# Mutations at the interface of a nanobody with a FAS1 domain-containing protein

The target was a FAS1 domain-containing protein from leotiomyceta.

Target sequence: MPSPGSSITLSDVIGTERLISIFSGFTRDIDTVSQRLESSSLNTTVLAPSDTAIRELPRKPWEDPRDYAALGTNAYGGEDGEDRAHKNLRRFVEAHVVPESPWGKETKVQTVAGNTVWWEEKEGKRWVMPGSIEVETVAKSVGNGEVWIMKGVNNYA

Starting nanobody sequence: EVQLVESGGGLVQPGGSLRLSCAASGGLSGIFRLGWFRQAPGKEREFVAAIYLDFGSTAYADSVKGRFTISADNSKNTAYLQMNSLKPEDTAVYYCAKREYGRYRDWGQGTLVTVSS

Co-folded model of the target and the binder:
């Protein structure tokens, strides 16, 4: 890579995007994702849900209704609850990490969480499938990948 | 590296109250989850409470639920632990920490709470 900008990684820029401050914070807590974003040898497309999209979710990203059903309202209390919330948050974050960049139109890949996704162009906009989630913008393109700002969330259940 | 400073500990009678503070140099911005832990002499450090700063969602250890309240004030760059109905078994050094890379880190020096008559 001949320019100084090509040595910049996703970890250097993801925290600078004001529209995804919540998701950016989550990535710092998930060590496998954080390490991937720091690595110049791994190429990643980050499908970062906007702060608005996350705040509109019916449950917090670390919440799973099965945990409430099994353990009640204190499902995330205590040390076991901390671990449970972390495991759920990891699943949420990893469902939004595509281990490929550049990511070709209509190319099916698995997210780090294992879900199959692809994207389509329709009316000048990108849509992540299968959920038809509109990409608001491709906010960053750096040496090891891209950050896409999403108007919704991928399936993470 | 120390970026969190605990304060507010002291000696208090059983049934009393204290409010601990966790001042964040550089502010609370960028900290997504902050927790309070405590360590009594000869025991392992144990979880007390945590807050997701962007959401205000909280979690508590069973031993303190209903008596302790974690909160944060972004305008003062400070998180708080309000401790009510204190018991002798609450005697410990209390630490705050932020969560990053899958673990709590950047621990403060701690503030001692002693509950005795």
């Amino acid at each position: 890579m001949p320019s100084p900008g090509s040595s910049i990684t996703l970890s250097d820029v993801i925290g600078t995007e004001r529209l995804i401050s919540i998701f950016s914070g989550f990535t710092r807590d998930i060590d496998t994702v954080s390490q991937r974003l720091e690595s110049s040898s791994l190429n990643t497309t980050v499908l970062a849900p906007s702060d608005t999209a996350i705040r509109e979710l019916p449950r917090k990203p670390w919440e799973d209704p099965r945990d409430y059903a099994a353990l009640g309202t204190n499902a995330y209390g205590g040390e076991d609850g901390e671990d449970r919330a972390h495991k759920n948050l990891r699943r949420f974050v990893e469902a939004h990490v595509v281990p490929e960049s550049p990511w070709g139109k209509e190319t099916k890949v698995q997210t780090v969480a294992g879900n199959t996704v692809w994207w389509e162009e329709k009316e000048g906009k990108r849509w992540v499938m299968p959920g038809s989630i509109e990409v608001e913008t491709v906010a960053k393109s750096v040496g090891n990948g891209e950050v896409w700002i999403m108007k919704g969330v991928n399936n993470y259940a | 590296e120390v970026q969190l400073v605990e304060s507010g500990g002291g000696l208090v009678q059983p049934g009393g109250s204290l409010r601990l503070s966790c001042a964040a140099s550089g502010g609370l911005s960028g900290i997504f989850r902050l927790g309070w832990f405590r360590q009594a002499p000869g025991k392992e450090r144990e979880f007390v409470a945590a807050i997701y700063l962007d959401f205000g969602s909280t979690a508590y250890a069973d031993s303190v639920k209903g008596r302790f309240t974690i909160s944060a004030d972004n305008s003062k760059n400070t998180a708080y632990l309000q401790m009510n109905s204190l018991k002798p078994e609450d005697t410990a050094v209390y630490y705050c920490a932020k969560r990053e890379y899958g673990r709590y880190r950047d621990w403060g020096q701690g503030t001692l709470v002693t509950v005795s008559s």

All structures and effects on binding described here came from computational prediction, not from laboratory measurement.

## CDR3 and the surface around target Asp29

Within the binder, Y101R+G102S+Y104W increased the predicted affinity for the target. Binder Tyr101 had rested on target Ser34 and shared a backbone hydrogen bond with target Arg28. Arg101 kept both, and also packed against target Asp31, hydrogen-bonded to Ser34 and formed a salt bridge with Glu38. Binder Gly102 had bonded to target Asp29 through its backbone alone, whereas Ser102, with its small hydroxyl, added hydrogen bonds to target Asp31, His86 and Arg90 and to the backbone of Asp29 and Asp31.

Binder Trp104 lost the hydrogen bond that Tyr104 had made to target Glu82, and binder Arg99 lost its salt bridge to the same residue. The new polar contacts probably outweighed these losses, although no single mutation could be credited. This design became the running best.

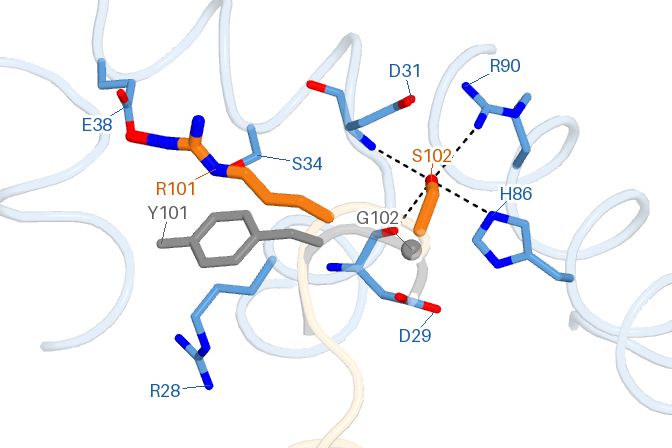
Y101R and G102S near target Arg28, Asp29, Asp31, Ser34, Glu38, His86 and Arg90, with old side chains in gray, new ones in orange and target residues in blue. Here and below, any dashes link polar atoms that lie close in one sampled model; the text counts only contacts that most of the models share.

With R103K, the computed affinity was raised relative to the running best. Both arginine and lysine at this binder position only grazed target Asp29, and both are positively charged, so the contacts did not explain the gain. The mutation was carried forward.

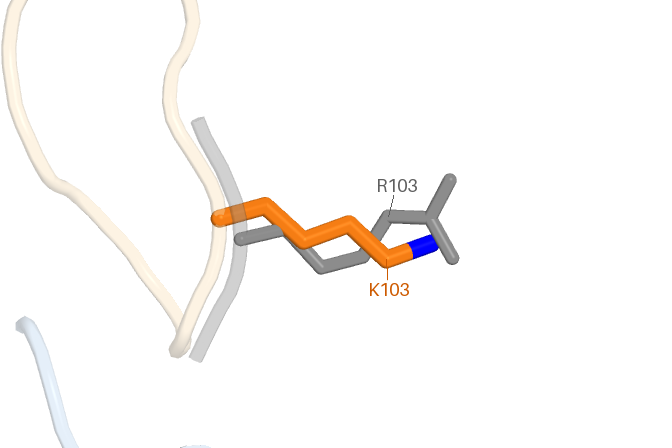
R103K in CDR3, with no target residue near enough to be drawn.

The model indicated that S102T greatly weakened the interface. The binder could no longer be placed on the target with confidence. Threonine retains a hydroxyl but adds a methyl group, which may not have fitted where serine sat among target Asp29, Asp31, His86 and Arg90. The binder kept Ser102.

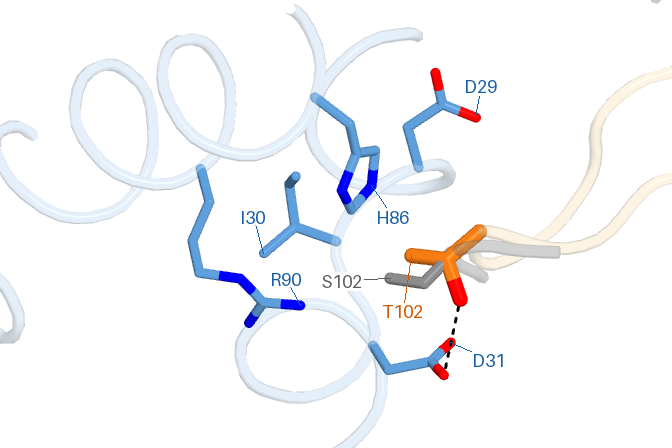
S102T with target Asp29, Ile30, Asp31, His86 and Arg90.

## CDR2 and the patch around target Trp62

For the binder carrying Y52Q, the predicted association was disfavored relative to the running best. Glutamine lay against target Trp62, as tyrosine had, but binder Phe55 lost its packing with target Phe26 and Ile54. The cost may therefore have been indirect, arising elsewhere in the loop. The mutation was dropped.

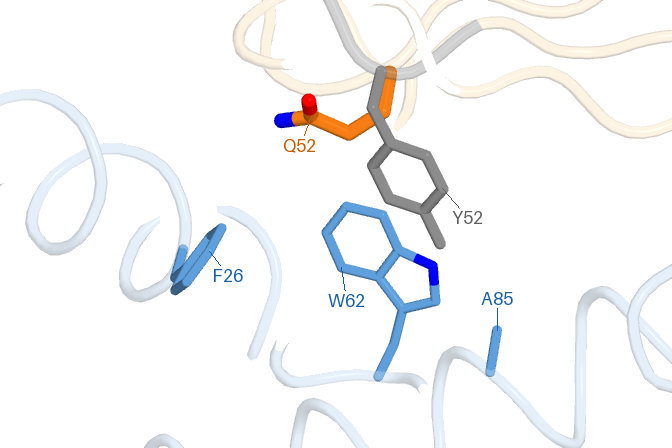
Y52Q with target Phe26, Trp62 and Ala85.

The sequence containing Y52E was predicted to bind the target more loosely. Glutamate also preserved the contact with target Trp62, but binder Phe55 exchanged target Ile22 and Phe26 for Arg55 and Pro61, and binder Phe32 lost target Gly25. As with glutamine, a flexible polar side chain seemed to unsettle nearby hydrophobic packing. The running best was unchanged.

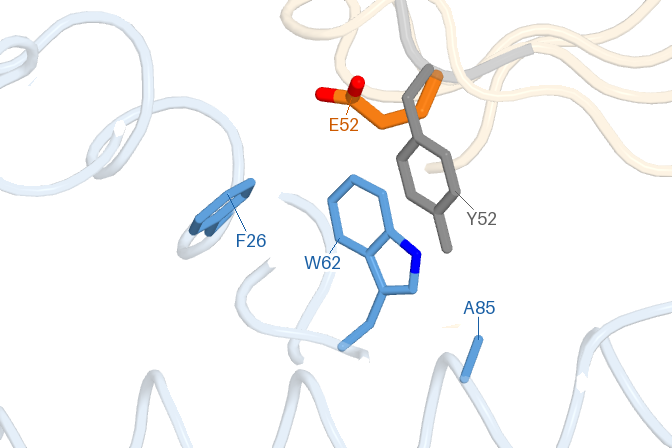
Y52E with target Phe26, Trp62 and Ala85.

What L53I+T58P produced was weaker modelled binding. Neither CDR2 position touched the target consistently, before or after mutation. Their neighbors were affected, however: binder Asp54 no longer packed against target Ile22, nor binder Ser57 against target Trp62. Proline restricts the backbone and may have altered the loop, but this design did not separate the mutations, and it was set aside.

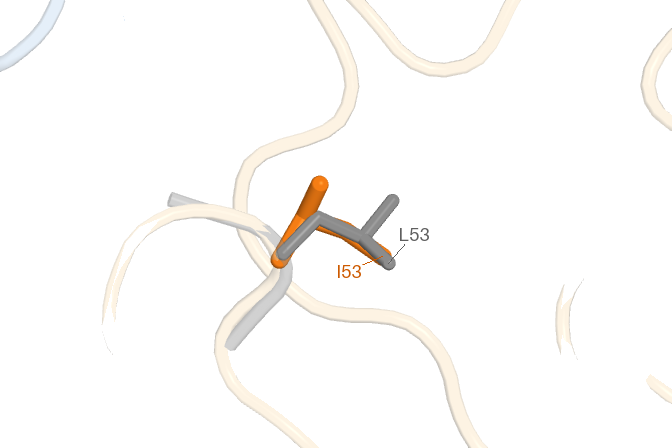
L53I in CDR2, with no target residue near enough to be drawn.

The F55G+S57A+E100L mutations sharply decreased the binder's predicted affinity, and no reliable complex was obtained. Binder Phe55 had occupied a largely nonpolar patch formed by target Ile22, Phe26, Ile54, Lys60 and Trp62. Binder Ser57 had leaned on target Trp62, while Glu100 in CDR3 had only brushed target Arg28 and Asp29. Removing the side chain from that patch was a plausible cause, though not an isolated one. None of the mutations was kept.

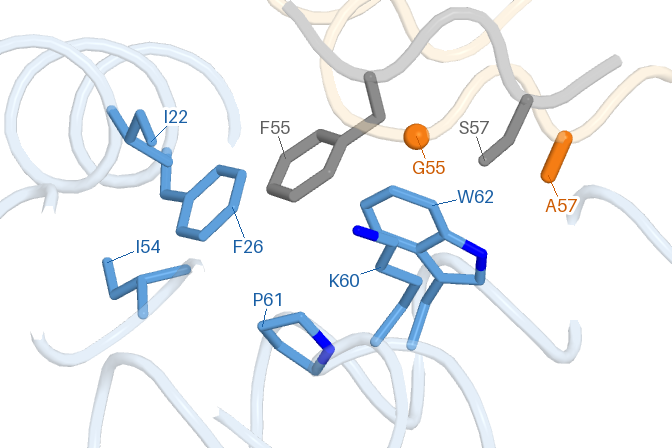
F55G and S57A with target Ile22, Phe26, Ile54, Lys60, Pro61 and Trp62.

With F55Q alone, the expected affinity fell far below that of the running best. The prediction did not settle on a bound arrangement. Glutamine has considerable length, but its amide is costly to bury without hydrogen-bond partners, which suggested that target Ile22, Phe26, Ile54 and Trp62 needed a hydrophobic partner. The design was discarded.

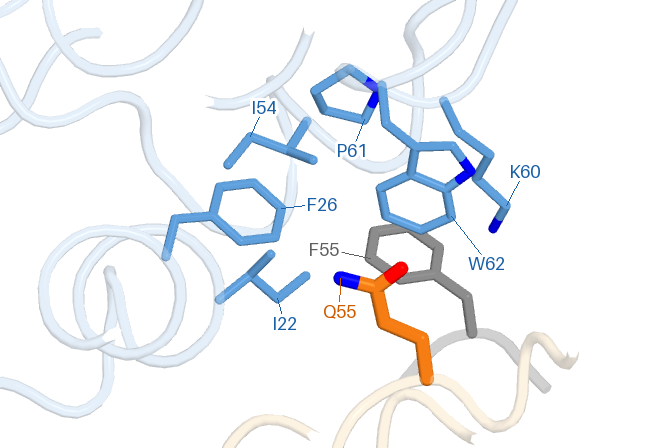
F55Q with target Ile22, Phe26, Ile54, Lys60, Pro61 and Trp62.

## Contacts across CDR2 and CDR3

According to the model, A50G+D54P+S102R severely weakened the interface, leaving the binder's position uncertain. In CDR2, Ala50 had made marginal contact with target Glu82, and Asp54 had packed against target Ile22 and made a backbone hydrogen bond to target Arg55. Proline could have distorted that loop, while arginine at binder position 102 would have brought bulk and positive charge close to target Arg90. These effects could not be separated, and the running best stood.

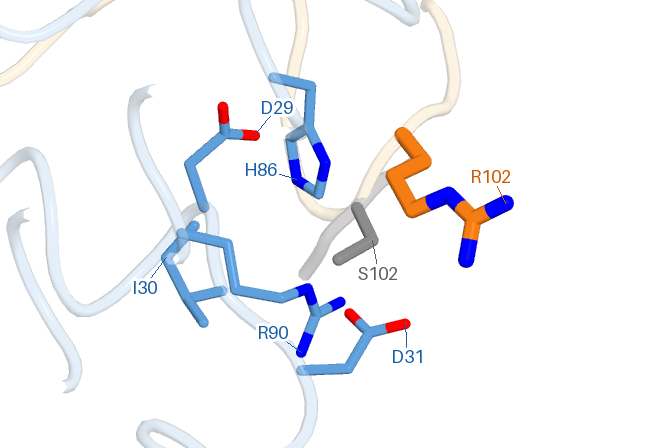
S102R with target Asp29, Ile30, Asp31, His86 and Arg90.

For the binder carrying S57F+R99Q+R101F, the computed association was strongly disfavored, and no dependable structure of the complex emerged. The mutations removed the charges behind the salt bridges from binder Arg99 to target Asp29 and from binder Arg101 to target Glu38. They also put a large ring where binder Ser57 had met target Trp62. Lost charge complementarity and crowding could each have contributed. The design was not retained.

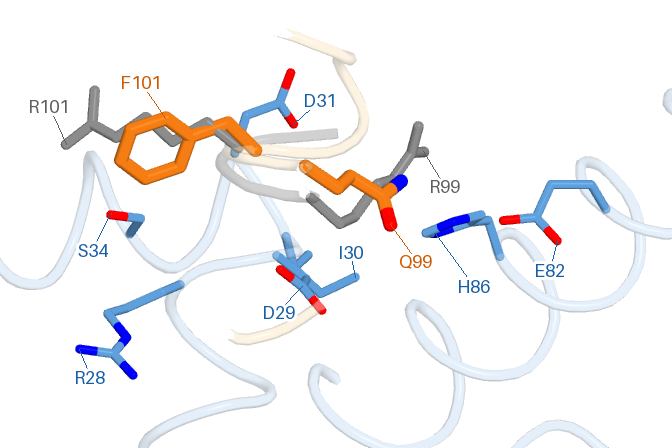
R101F and R99Q with target Arg28, Asp29, Asp31, Ser34, Glu82 and His86.

The sequence containing Y52F+R99F+S102Y was predicted to bind much more loosely, with no trustworthy placement on the target. Binder position 52, beside target Trp62, lost only a hydroxyl. The CDR3 mutations were more drastic, putting aromatic rings in place of the arginine paired with target Asp29 and the closely surrounded serine. They were the likelier causes, although the design did not establish this. All were dropped.

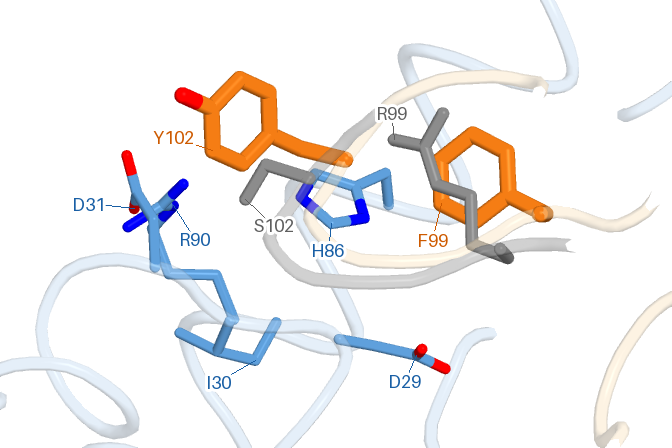
S102Y and R99F with target Asp29, Ile30, Asp31, His86 and Arg90.

What Y52T produced was essentially unaltered binding in the prediction. Threonine still lay against target Trp62, so an aromatic ring appeared dispensable here. Nor could polarity alone explain the results with glutamine and glutamate; the shorter threonine may simply have left the packing of binder Phe55 undisturbed. The running best kept Tyr52.

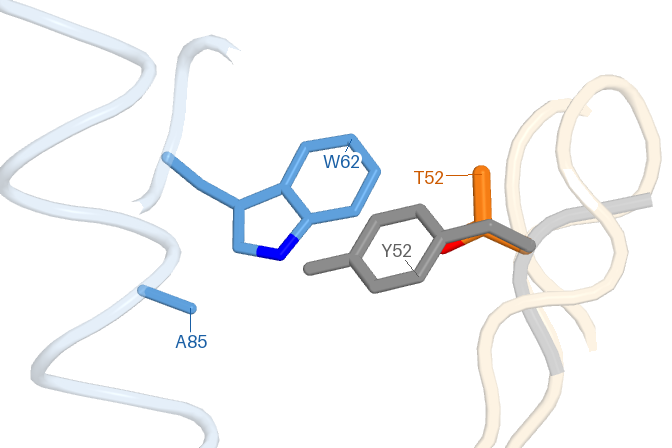
Y52T with target Trp62 and Ala85.

Within the binder, R99I greatly decreased the predicted affinity, and the complex could not be modelled with confidence. Arginine had both packed against target Asp29 and formed a salt bridge with it. Isoleucine is shorter, branched and uncharged, so this single mutation pointed to a need for the reach or charge of arginine, or both. The binder retained Arg99.

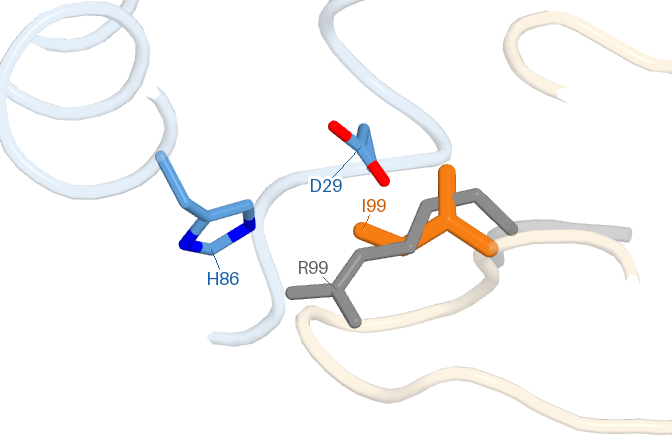
R99I with target Asp29 and His86.

With S102L, the computed affinity was far lower than that of the running best, and no bound arrangement was well supported. Leucine is larger than serine and cannot make its side-chain hydrogen bonds to target Asp31, His86 and Arg90. Every design with a larger residue here had fared much worse, consistent with a cramped polar site. Ser102 stayed in the binder.

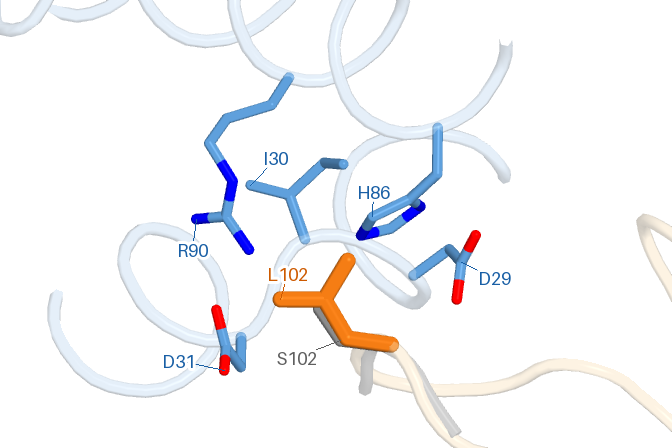
S102L laid onto the earlier design's pose, with target Asp29, Ile30, Asp31, His86 and Arg90.

The model indicated that L53I+F55M strengthened the interface. Binder Met55 contacted the same target residues as phenylalanine had: Ile22, Phe26, Ile54, Lys60 and Trp62. Binder Ile53, like leucine, made no persistent contact. Elsewhere, binder Gly30 lost its backbone hydrogen bond to target Arg28, and binder Asp54 its packing with target Ile22.

The contacts alone thus did not account for the gain. Methionine is hydrophobic and flexible and may have fitted the patch better, but a contribution from L53I, previously seen only with T58P, could not be excluded. Both mutations entered the running best.

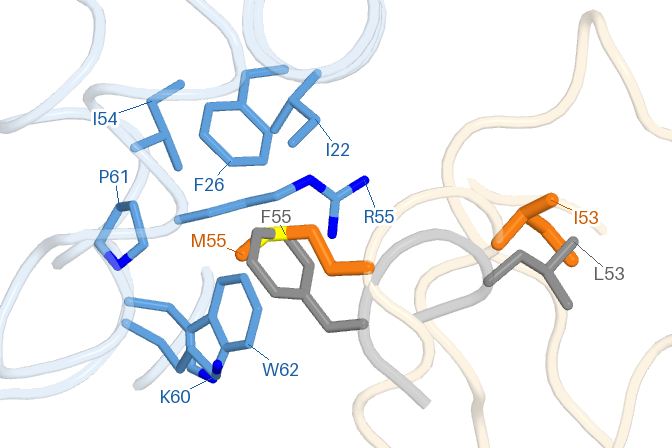
F55M and L53I with target Ile22, Phe26, Ile54, Arg55, Lys60, Pro61 and Trp62.

## CDR1 and its neighboring loops

For the binder carrying R33K, the predicted association was favored over the running best. Lysine at this CDR1 position preserved the salt bridge that arginine had made with target Glu82. Its smaller charged group may have suited the site, but no change in contacts explained the improvement. The mutation was carried forward.

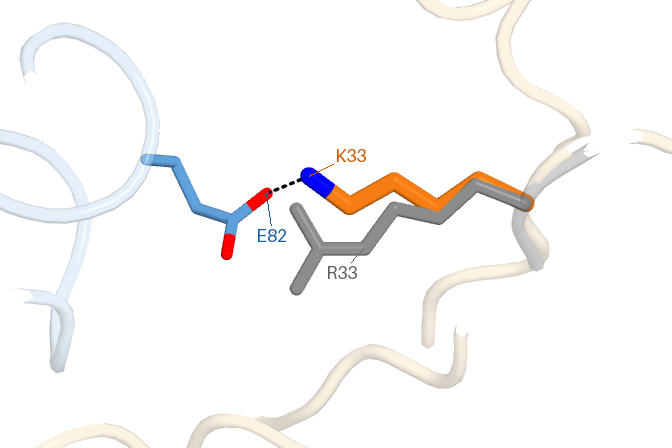
R33K with target Glu82.

The sequence containing Y52L+E100K+K103H was expected to bind far more loosely, and its position on the target was unresolved. Binder Tyr52 had rested on target Trp62, while binder Glu100 had lightly touched target Arg28 and Asp29, and binder Lys103 only the latter. Reversing a charge near target Arg28 or reshaping the loops could have mattered, but these modest contacts identified no clear cause. The design was discarded.

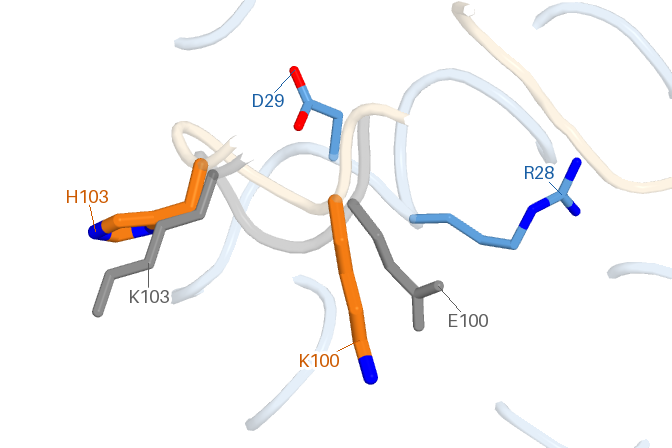
E100K and K103H laid onto the earlier design's pose, with target Arg28 and Asp29.

What F32Y produced was much weaker predicted binding. In CDR1, tyrosine kept the contacts of phenylalanine with target Gly25, Phe26, Asp29 and Leu89. However, binder Arg101 lost its packing with target Asp31 and Ser34, and binder Ser102 lost its hydrogen bond to the backbone of target Asp31. The added hydroxyl may have been hard to accommodate, shifting the binder enough to loosen CDR3. Phenylalanine was retained.

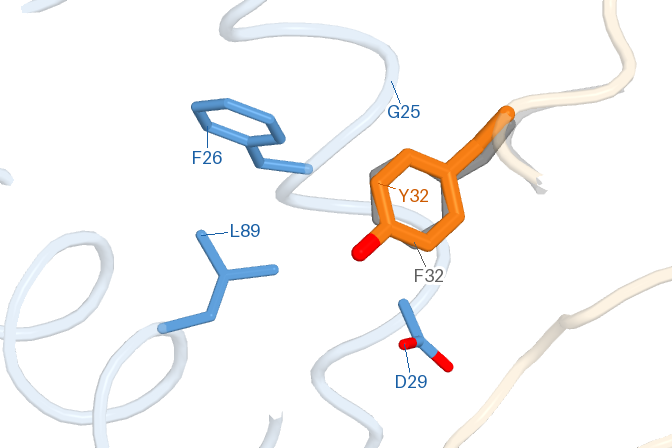
F32Y with target Gly25, Phe26, Asp29 and Leu89.

## The whole interface

The best design overall carried R33K+L53I+F55M+Y101R+G102S+R103K+Y104W. It was predicted to bind far better than the starting nanobody, and its interface was modelled with confidence.

Final sequence: EVQLVESGGGLVQPGGSLRLSCAASGGLSGIFKLGWFRQAPGKEREFVAAIYIDMGSTAYADSVKGRFTISADNSKNTAYLQMNSLKPEDTAVYYCAKRERSKWRDWGQGTLVTVSS

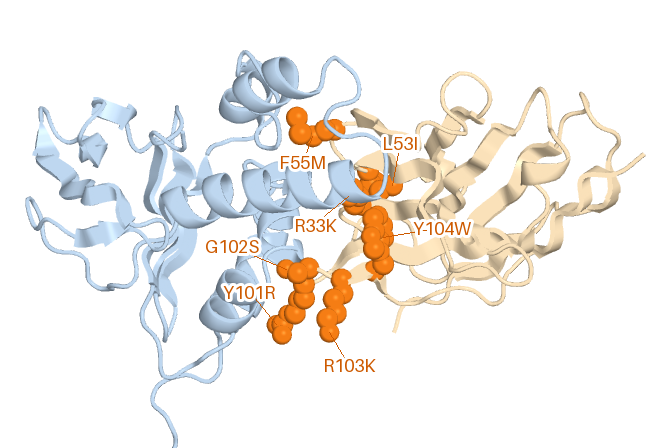
The final complex, with the target in pale blue, the binder in pale orange and side chains that differ from the start as orange spheres.

The predictions favored a binder that combined hydrophobic packing with a closely fitted polar CDR3. The packing came from binder Phe32, against target Phe26 and Leu89, and from a sizeable nonpolar residue at binder position 55 (methionine in the best design), against target Ile22, Phe26, Ile54 and Trp62. Positive side chains at binder positions 33, 99 and 101 paired with target Glu82, Asp29 and Glu38, respectively, with lysine preferred at 33. The small hydroxyl of binder Ser102 suited the site bounded by target Asp29, Asp31, His86 and Arg90. Binder framework residues Phe47, Tyr60, Asp62 and Lys65 also contacted the target but were never varied.

The predictions disfavored enlarging binder Ser102 even by a methyl group, replacing Arg99 with an uncharged residue, adding a hydroxyl to Phe32, or making position 55 polar. Binder position 52 tolerated tyrosine or threonine, whereas glutamine and glutamate there were predicted to weaken binding.